A nanobody against a deltaproteobacterial nitrate reductase

The surface covered by this nanobody consisted of several helices and an adjoining loop, with hydrophobic side chains lying beside charged ones. The target was a protein annotated as nitrate reductase from unclassified Deltaproteobacteria, possibly a single domain of it.

Target sequence: MQDSSTYFKIVSLLLQYPDDAYIRVLPELVSAVGHLHPGRERTAIEAFLTEVKNRKAIQLQERYTAAFDLNPSTTLNMTYHKWGDGEKRAAALTRLQRIYMGAGYERETGELPDYLPLMLEFMASVPEAQQFETIRQCLKGLETVVDRLRQIAPPYAELLNPLVDIFRDRTAAGIE

Starting nanobody: EVQLVESGGGLVQAGGSLRLSCVASGINFLLNFIAWYRQPPGNERDWVATIFGLTETYADSVKGRFTVSRDNAKNTLYLQMNSLEPEDTATYYCWDQDNDIWGQGTLVTVSS

All structures and outcomes here were computed, and none was confirmed by experiment. Each step mutated the parent, meaning the best binder so far, and was compared with it.

The first step changed Phe33 to Arg in CDR1, where the ring had rested against target Lys9, Glu121, Ala124 and Ser125. In this binder, the mutation was predicted to reduce binding greatly. No reliable complex emerged, perhaps because arginine lacked the ring's packing surface and brought positive charge near Lys9.

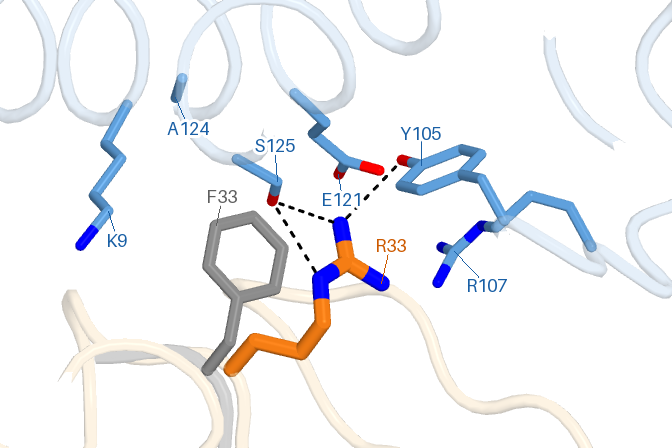
Phe33 to Arg near target Lys9, Glu121 and Ser125, with the old side chain gray, the new one orange and target residues blue. Here and below, any dashes link polar atoms that lie close in one sampled model; only those that persist from model to model count as bonds in the text.

Step two combined Leu30 to Phe, Phe33 to Ile, Phe52 to Leu and Gly53 to Arg. Near the Phe33 contacts, Leu30 had met target Leu13, Val25, Glu28 and Leu29, Phe52 had met Lys9 and Glu121, and Gly53 had grazed Leu13. The computed verdict was much worse binding. The nanobody could not be placed with confidence, and no single mutation could be blamed.

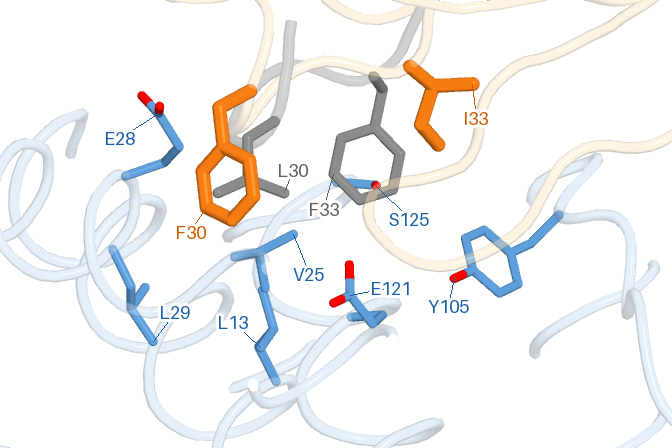
Leu30 to Phe and Phe33 to Ile, with target Leu13, Val25, Glu28 and Glu121.

Step three changed Phe29 to Val, at a CDR1 position without steady target contact. The predicted effect was weaker binding. Valine made no steady contact either, so the contacts left the loss unexplained.

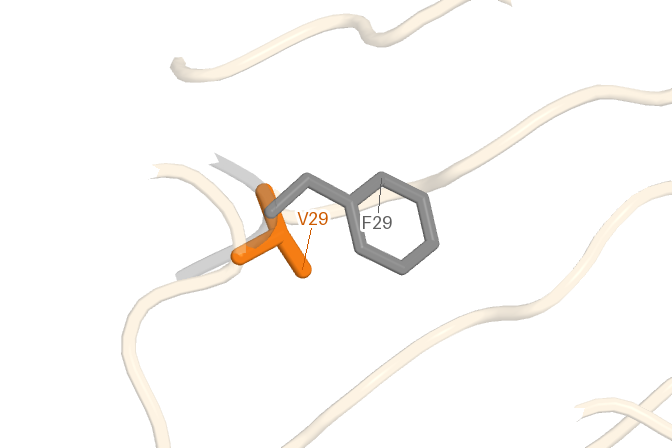
Phe29 to Val, with no target residue close enough to draw.

Step four changed Leu54 to Arg in CDR2, where leucine had lain against target Ala21, Tyr22 and Val25. The predicted consequence was greatly weakened binding. No dependable pose was found, plausibly because this hydrophobic patch could not accommodate a charge.

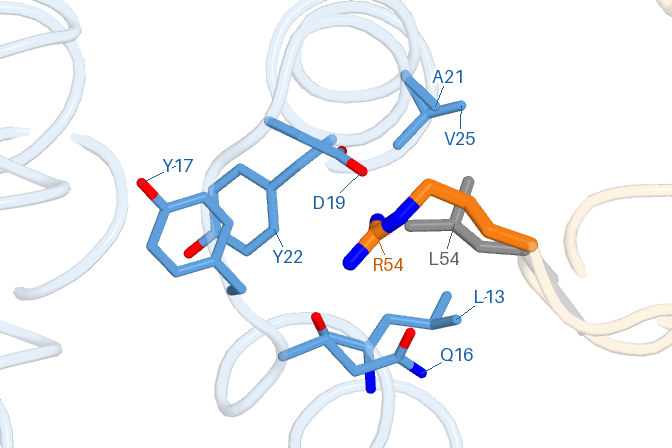
Leu54 to Arg laid onto the parent's pose, beside target Ala21, Tyr22 and Val25.

Step five paired Gly53 to Leu with Thr57 to Asn. The glycine had brushed target Leu13, and the threonine had packed against Arg107 and Glu108 in the target loop. In this binder, the pair sharply reduced predicted binding. The placement became uncertain, leaving the cause unclear, and the starting design remained the parent.

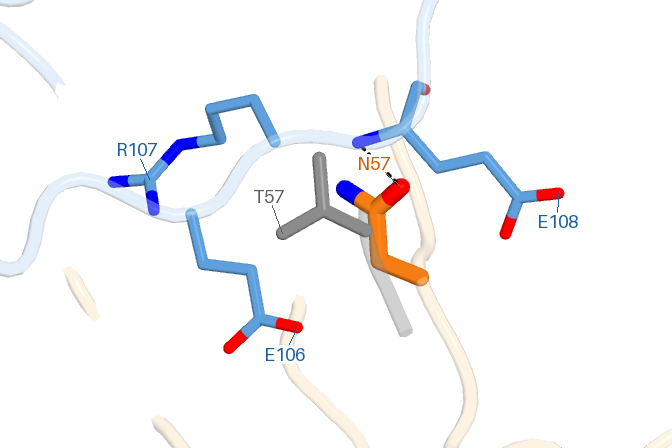
Thr57 to Asn, with target Glu106, Arg107 and Glu108.

Step six paired Glu56 to Thr in CDR2 with Gln97 to Lys in CDR3. Glu56 had just reached target Glu108, while Gln97 had hydrogen bonded to the backbone and side chain of target Ser125. The modelled verdict was improved binding, and this became the parent. Thr56 grazed target Arg107, and Lys97 kept the backbone bond. Removing a negative charge near Glu108 may have helped, though neither mutation was tested alone.

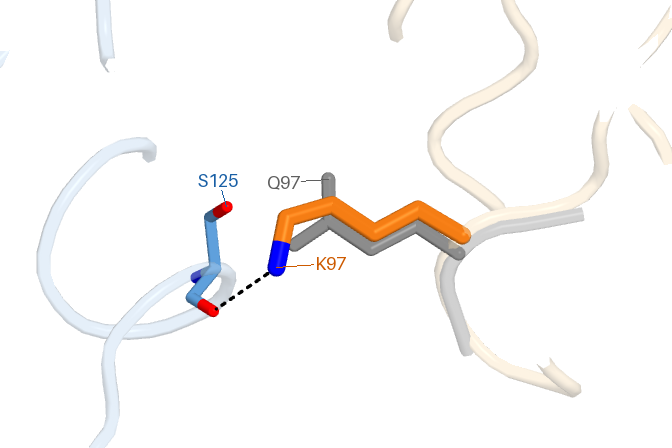
Gln97 to Lys beside target Ser125.

Step seven changed Phe52 to Val and Thr55 to Ser. Phe52 had leaned on target Lys9 and Glu121, and Thr55 had skimmed Gln16, Arg107, Thr109 and Glu121. The expected effect was that binding got weaker. Val52 met target Arg107 and Glu121. Despite some new packing elsewhere, binder Phe33 lost Lys9 and Glu121 and binder Leu31 lost Ala32, suggesting that the smaller side chains let the interface shift.

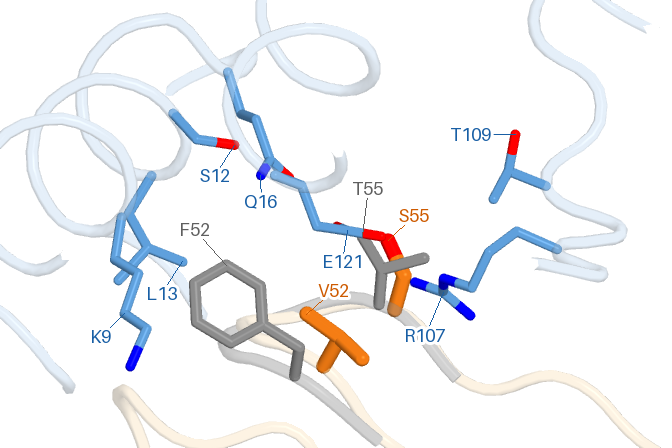
Phe52 to Val and Thr55 to Ser, with target Lys9, Arg107 and Glu121.

Step eight combined Ile34 to Met, Phe52 to Val, Gly53 to Leu and Thr55 to Ser. Of the old residues, only Phe52 had packed firmly, against target Lys9 and Glu121, while Ile34 had no steady contact. The computed consequence was strengthened binding, and all four were carried forward. Val52 kept the ring's partners, Leu53 covered target Lys9 and Leu13, binder Leu54 also reached Leu13, and Ser55 hydrogen bonded to target Arg107 and Glu121. Only Met34 and Leu53 separated this design from step seven's. Leucine may have supplied bulk given up at position 52, but methionine could also have contributed.

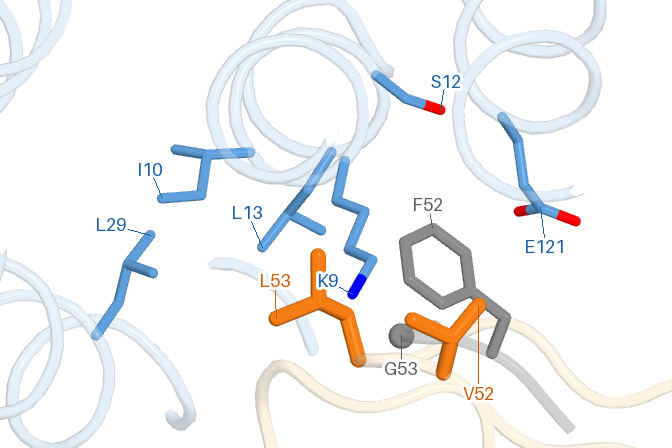
Phe52 to Val and Gly53 to Leu, with target Lys9, Leu13 and Glu121.

Step nine changed Asn32 to Ser and Leu53 to Phe. The asparagine had lightly touched target Lys9, and the leucine had covered Lys9 and Leu13. In this binder, the pair was predicted to reduce binding. Ser32 had no steady contact, and Phe53 added target Ser12, but binder Leu54 lost Leu13. The ring may have crowded its neighbour.

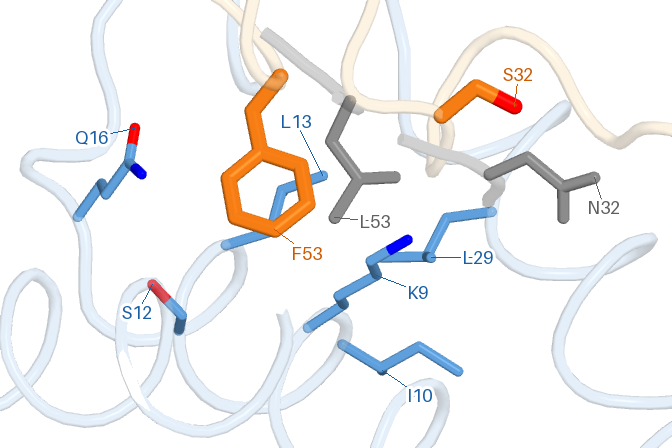
Leu53 to Phe and Asn32 to Ser, with target Lys9, Ser12 and Leu13.

Step ten changed Phe33 to Tyr, adding a hydroxyl to the ring seated among target Lys9, Glu121, Ala124 and Ser125. The predicted verdict was worsened binding. Tyrosine only grazed Lys9 and Ser125, and binder Val52 lost Glu121. The site probably had little room for an extra polar group.

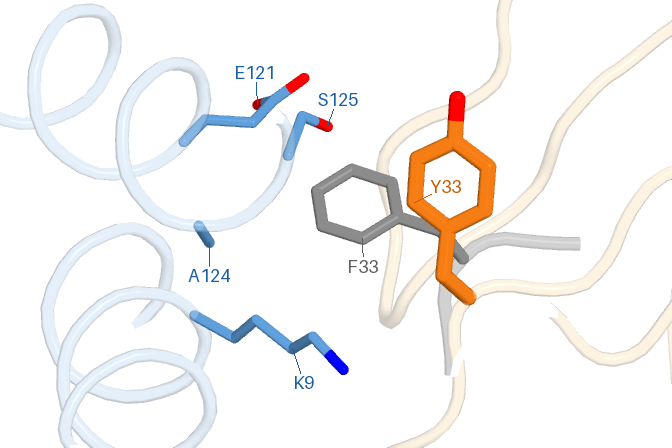
Phe33 to Tyr, with target Lys9, Glu121, Ala124 and Ser125.

Step eleven paired Leu31 to Trp with Leu53 to Tyr. Leu31 had made a backbone hydrogen bond to target Lys9 and nestled against Ile10 and Ala32, while Leu53 had met Lys9 and Leu13. The computed effect was far weaker binding. No convincing complex was obtained, possibly because the rings were too bulky for these helix faces.

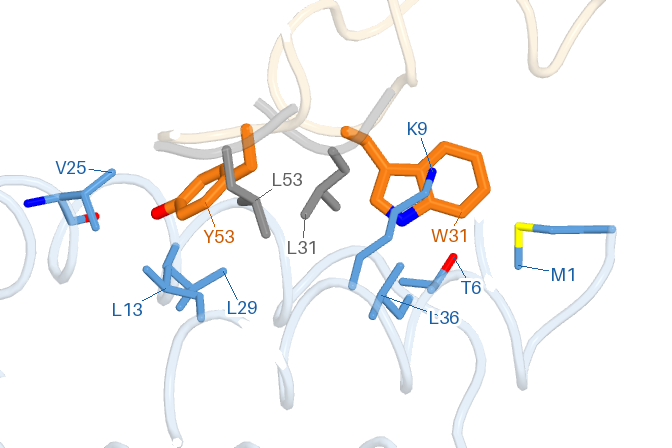
Leu31 to Trp and Leu53 to Tyr laid onto the parent's pose, near target Thr6, Lys9 and Leu13.

Step twelve changed Asp100 to Glu, at a CDR3 position with no lasting target contact. The modelled consequence was roughly preserved binding, and the parent was kept. Glutamate carried the same charge and likewise found no steady partner.

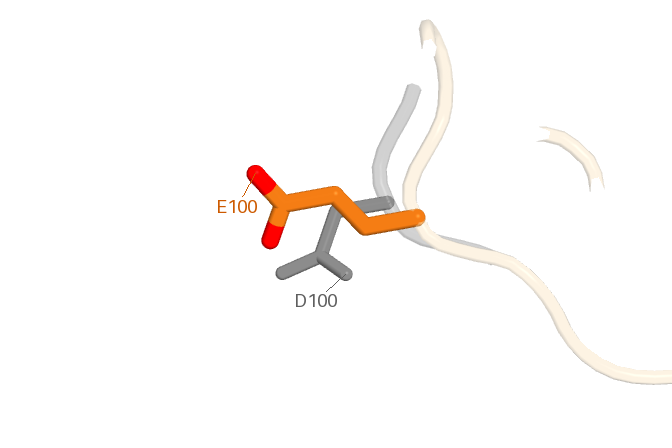
Asp100 to Glu, with no target residue near enough to show.

Step thirteen tried Phe29 to Val on the current parent, where the ring still lacked steady target contact. In this binder, the mutation was predicted to boost binding, and it was carried forward. Valine again had no steady partner, so contacts did not explain the reversal from step three. An indirect effect on loop shape was one possibility.

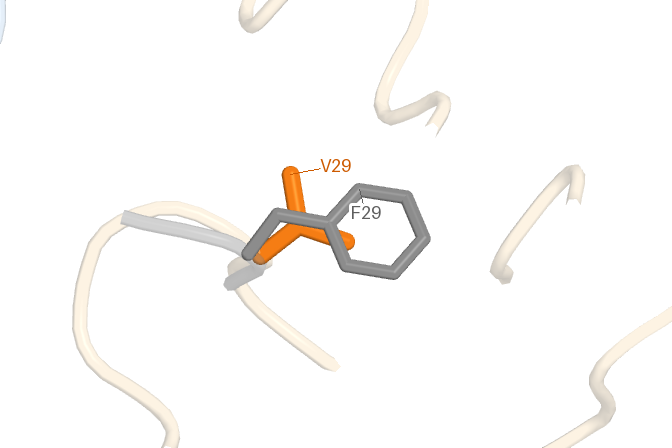
Phe29 to Val, with no target residue within drawing range.

Step fourteen combined Phe33 to Tyr, Ser55 to Asp, Thr57 to Asp and Lys97 to Gln. Phe33 had sat between target Lys9 and the Glu121 helix, Ser55 had bonded to Arg107 and Glu121, Thr57 had touched Arg107, and Lys97 had held Ser125. The computed verdict was greatly worsened binding. Tyr33 and Gln97 made only faint contact, Asp57 had no steady partner, and Asp55 lay close to target Glu121. Binder Lys63 also lost its salt bridge to target Glu108. Repulsion between acidic groups probably added to the cost of tyrosine.

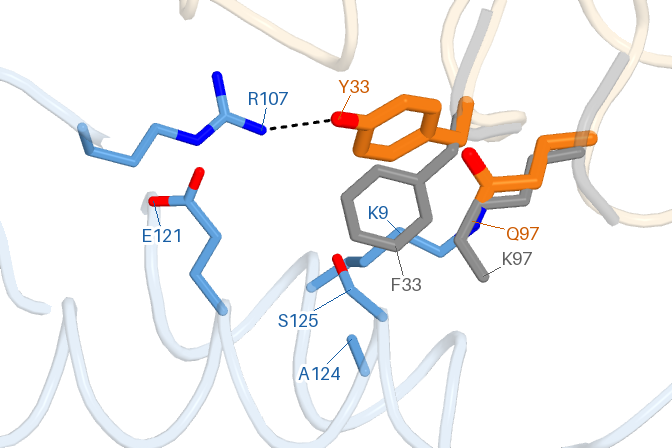
Phe33 to Tyr and Lys97 to Gln, with target Lys9, Glu121 and Ser125.

Step fifteen changed Asn32 to Asp and Ser55 to Thr. Asn32 had brushed target Lys9, and Ser55 had bonded to Arg107 and Glu121. The predicted consequence was weakened binding. Asp32 still only brushed Lys9. Thr55 packed against both of serine's partners but bonded only to Glu121, with which binder Phe33 lost contact. The added methyl may have disturbed the fit, although it was not tested separately here.

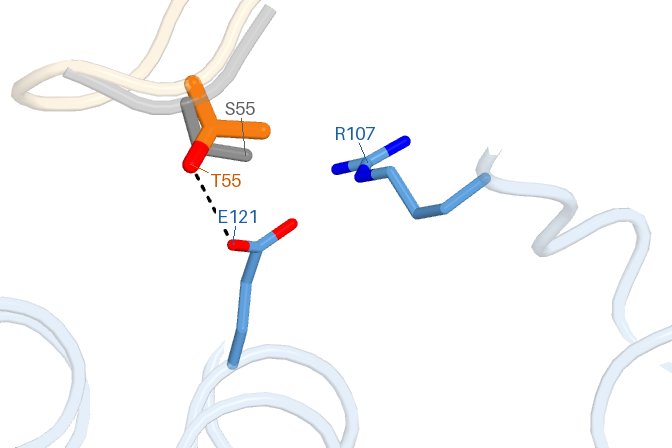
Ser55 to Thr, with target Arg107 and Glu121.

The best design came from step thirteen and was predicted to bind far better than the start, with a confidently modelled interface. It carried Phe29 to Val, Ile34 to Met, Phe52 to Val, Gly53 to Leu, Thr55 to Ser, Glu56 to Thr and Gln97 to Lys.

Final nanobody: EVQLVESGGGLVQAGGSLRLSCVASGINVLLNFMAWYRQPPGNERDWVATIVLLSTTYADSVKGRFTVSRDNAKNTLYLQMNSLEPEDTATYYCWDKDNDIWGQGTLVTVSS

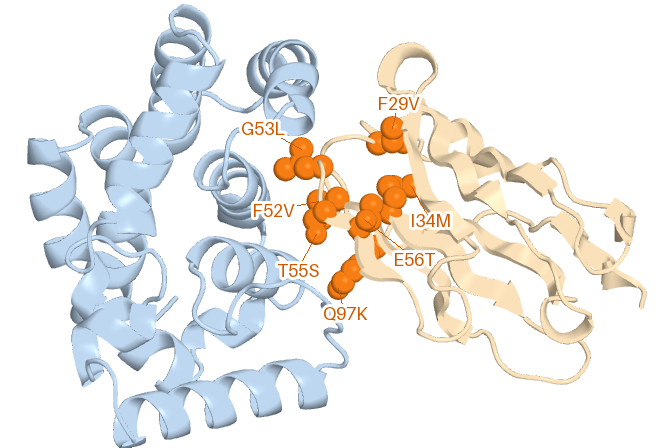
The whole final complex, with the target pale blue, the binder pale orange and side chains that differ from the start as orange spheres.

The predictions favored a hydrophobic centre of moderate bulk around target Lys9 and Leu13. On the binder, this meant leucines at 30 and 31, phenylalanine at 33, Val52 together with Leu53, and Leu54 on the target's Ala21 and Val25 patch. At the polar edge they favored a small hydroxyl at 55, bridging target Arg107 and Glu121. The preferred design also had binder Thr57 against target Arg107, Lys63 paired with Glu108, Asn72 with Glu28, Lys97 with Ser125 and Asp98 with Lys9.

The predictions disfavored arginine at binder positions 33 and 54 and tyrosine at 33. On the less direct evidence of combined mutations, they also disfavored aromatic rings at 30, 31 and 53 and acidic residues at 55 to 57. Valines at 29 and 52, Leu53 and Ser55 each appeared in both predicted gains and losses, so they were best judged together with their neighbours.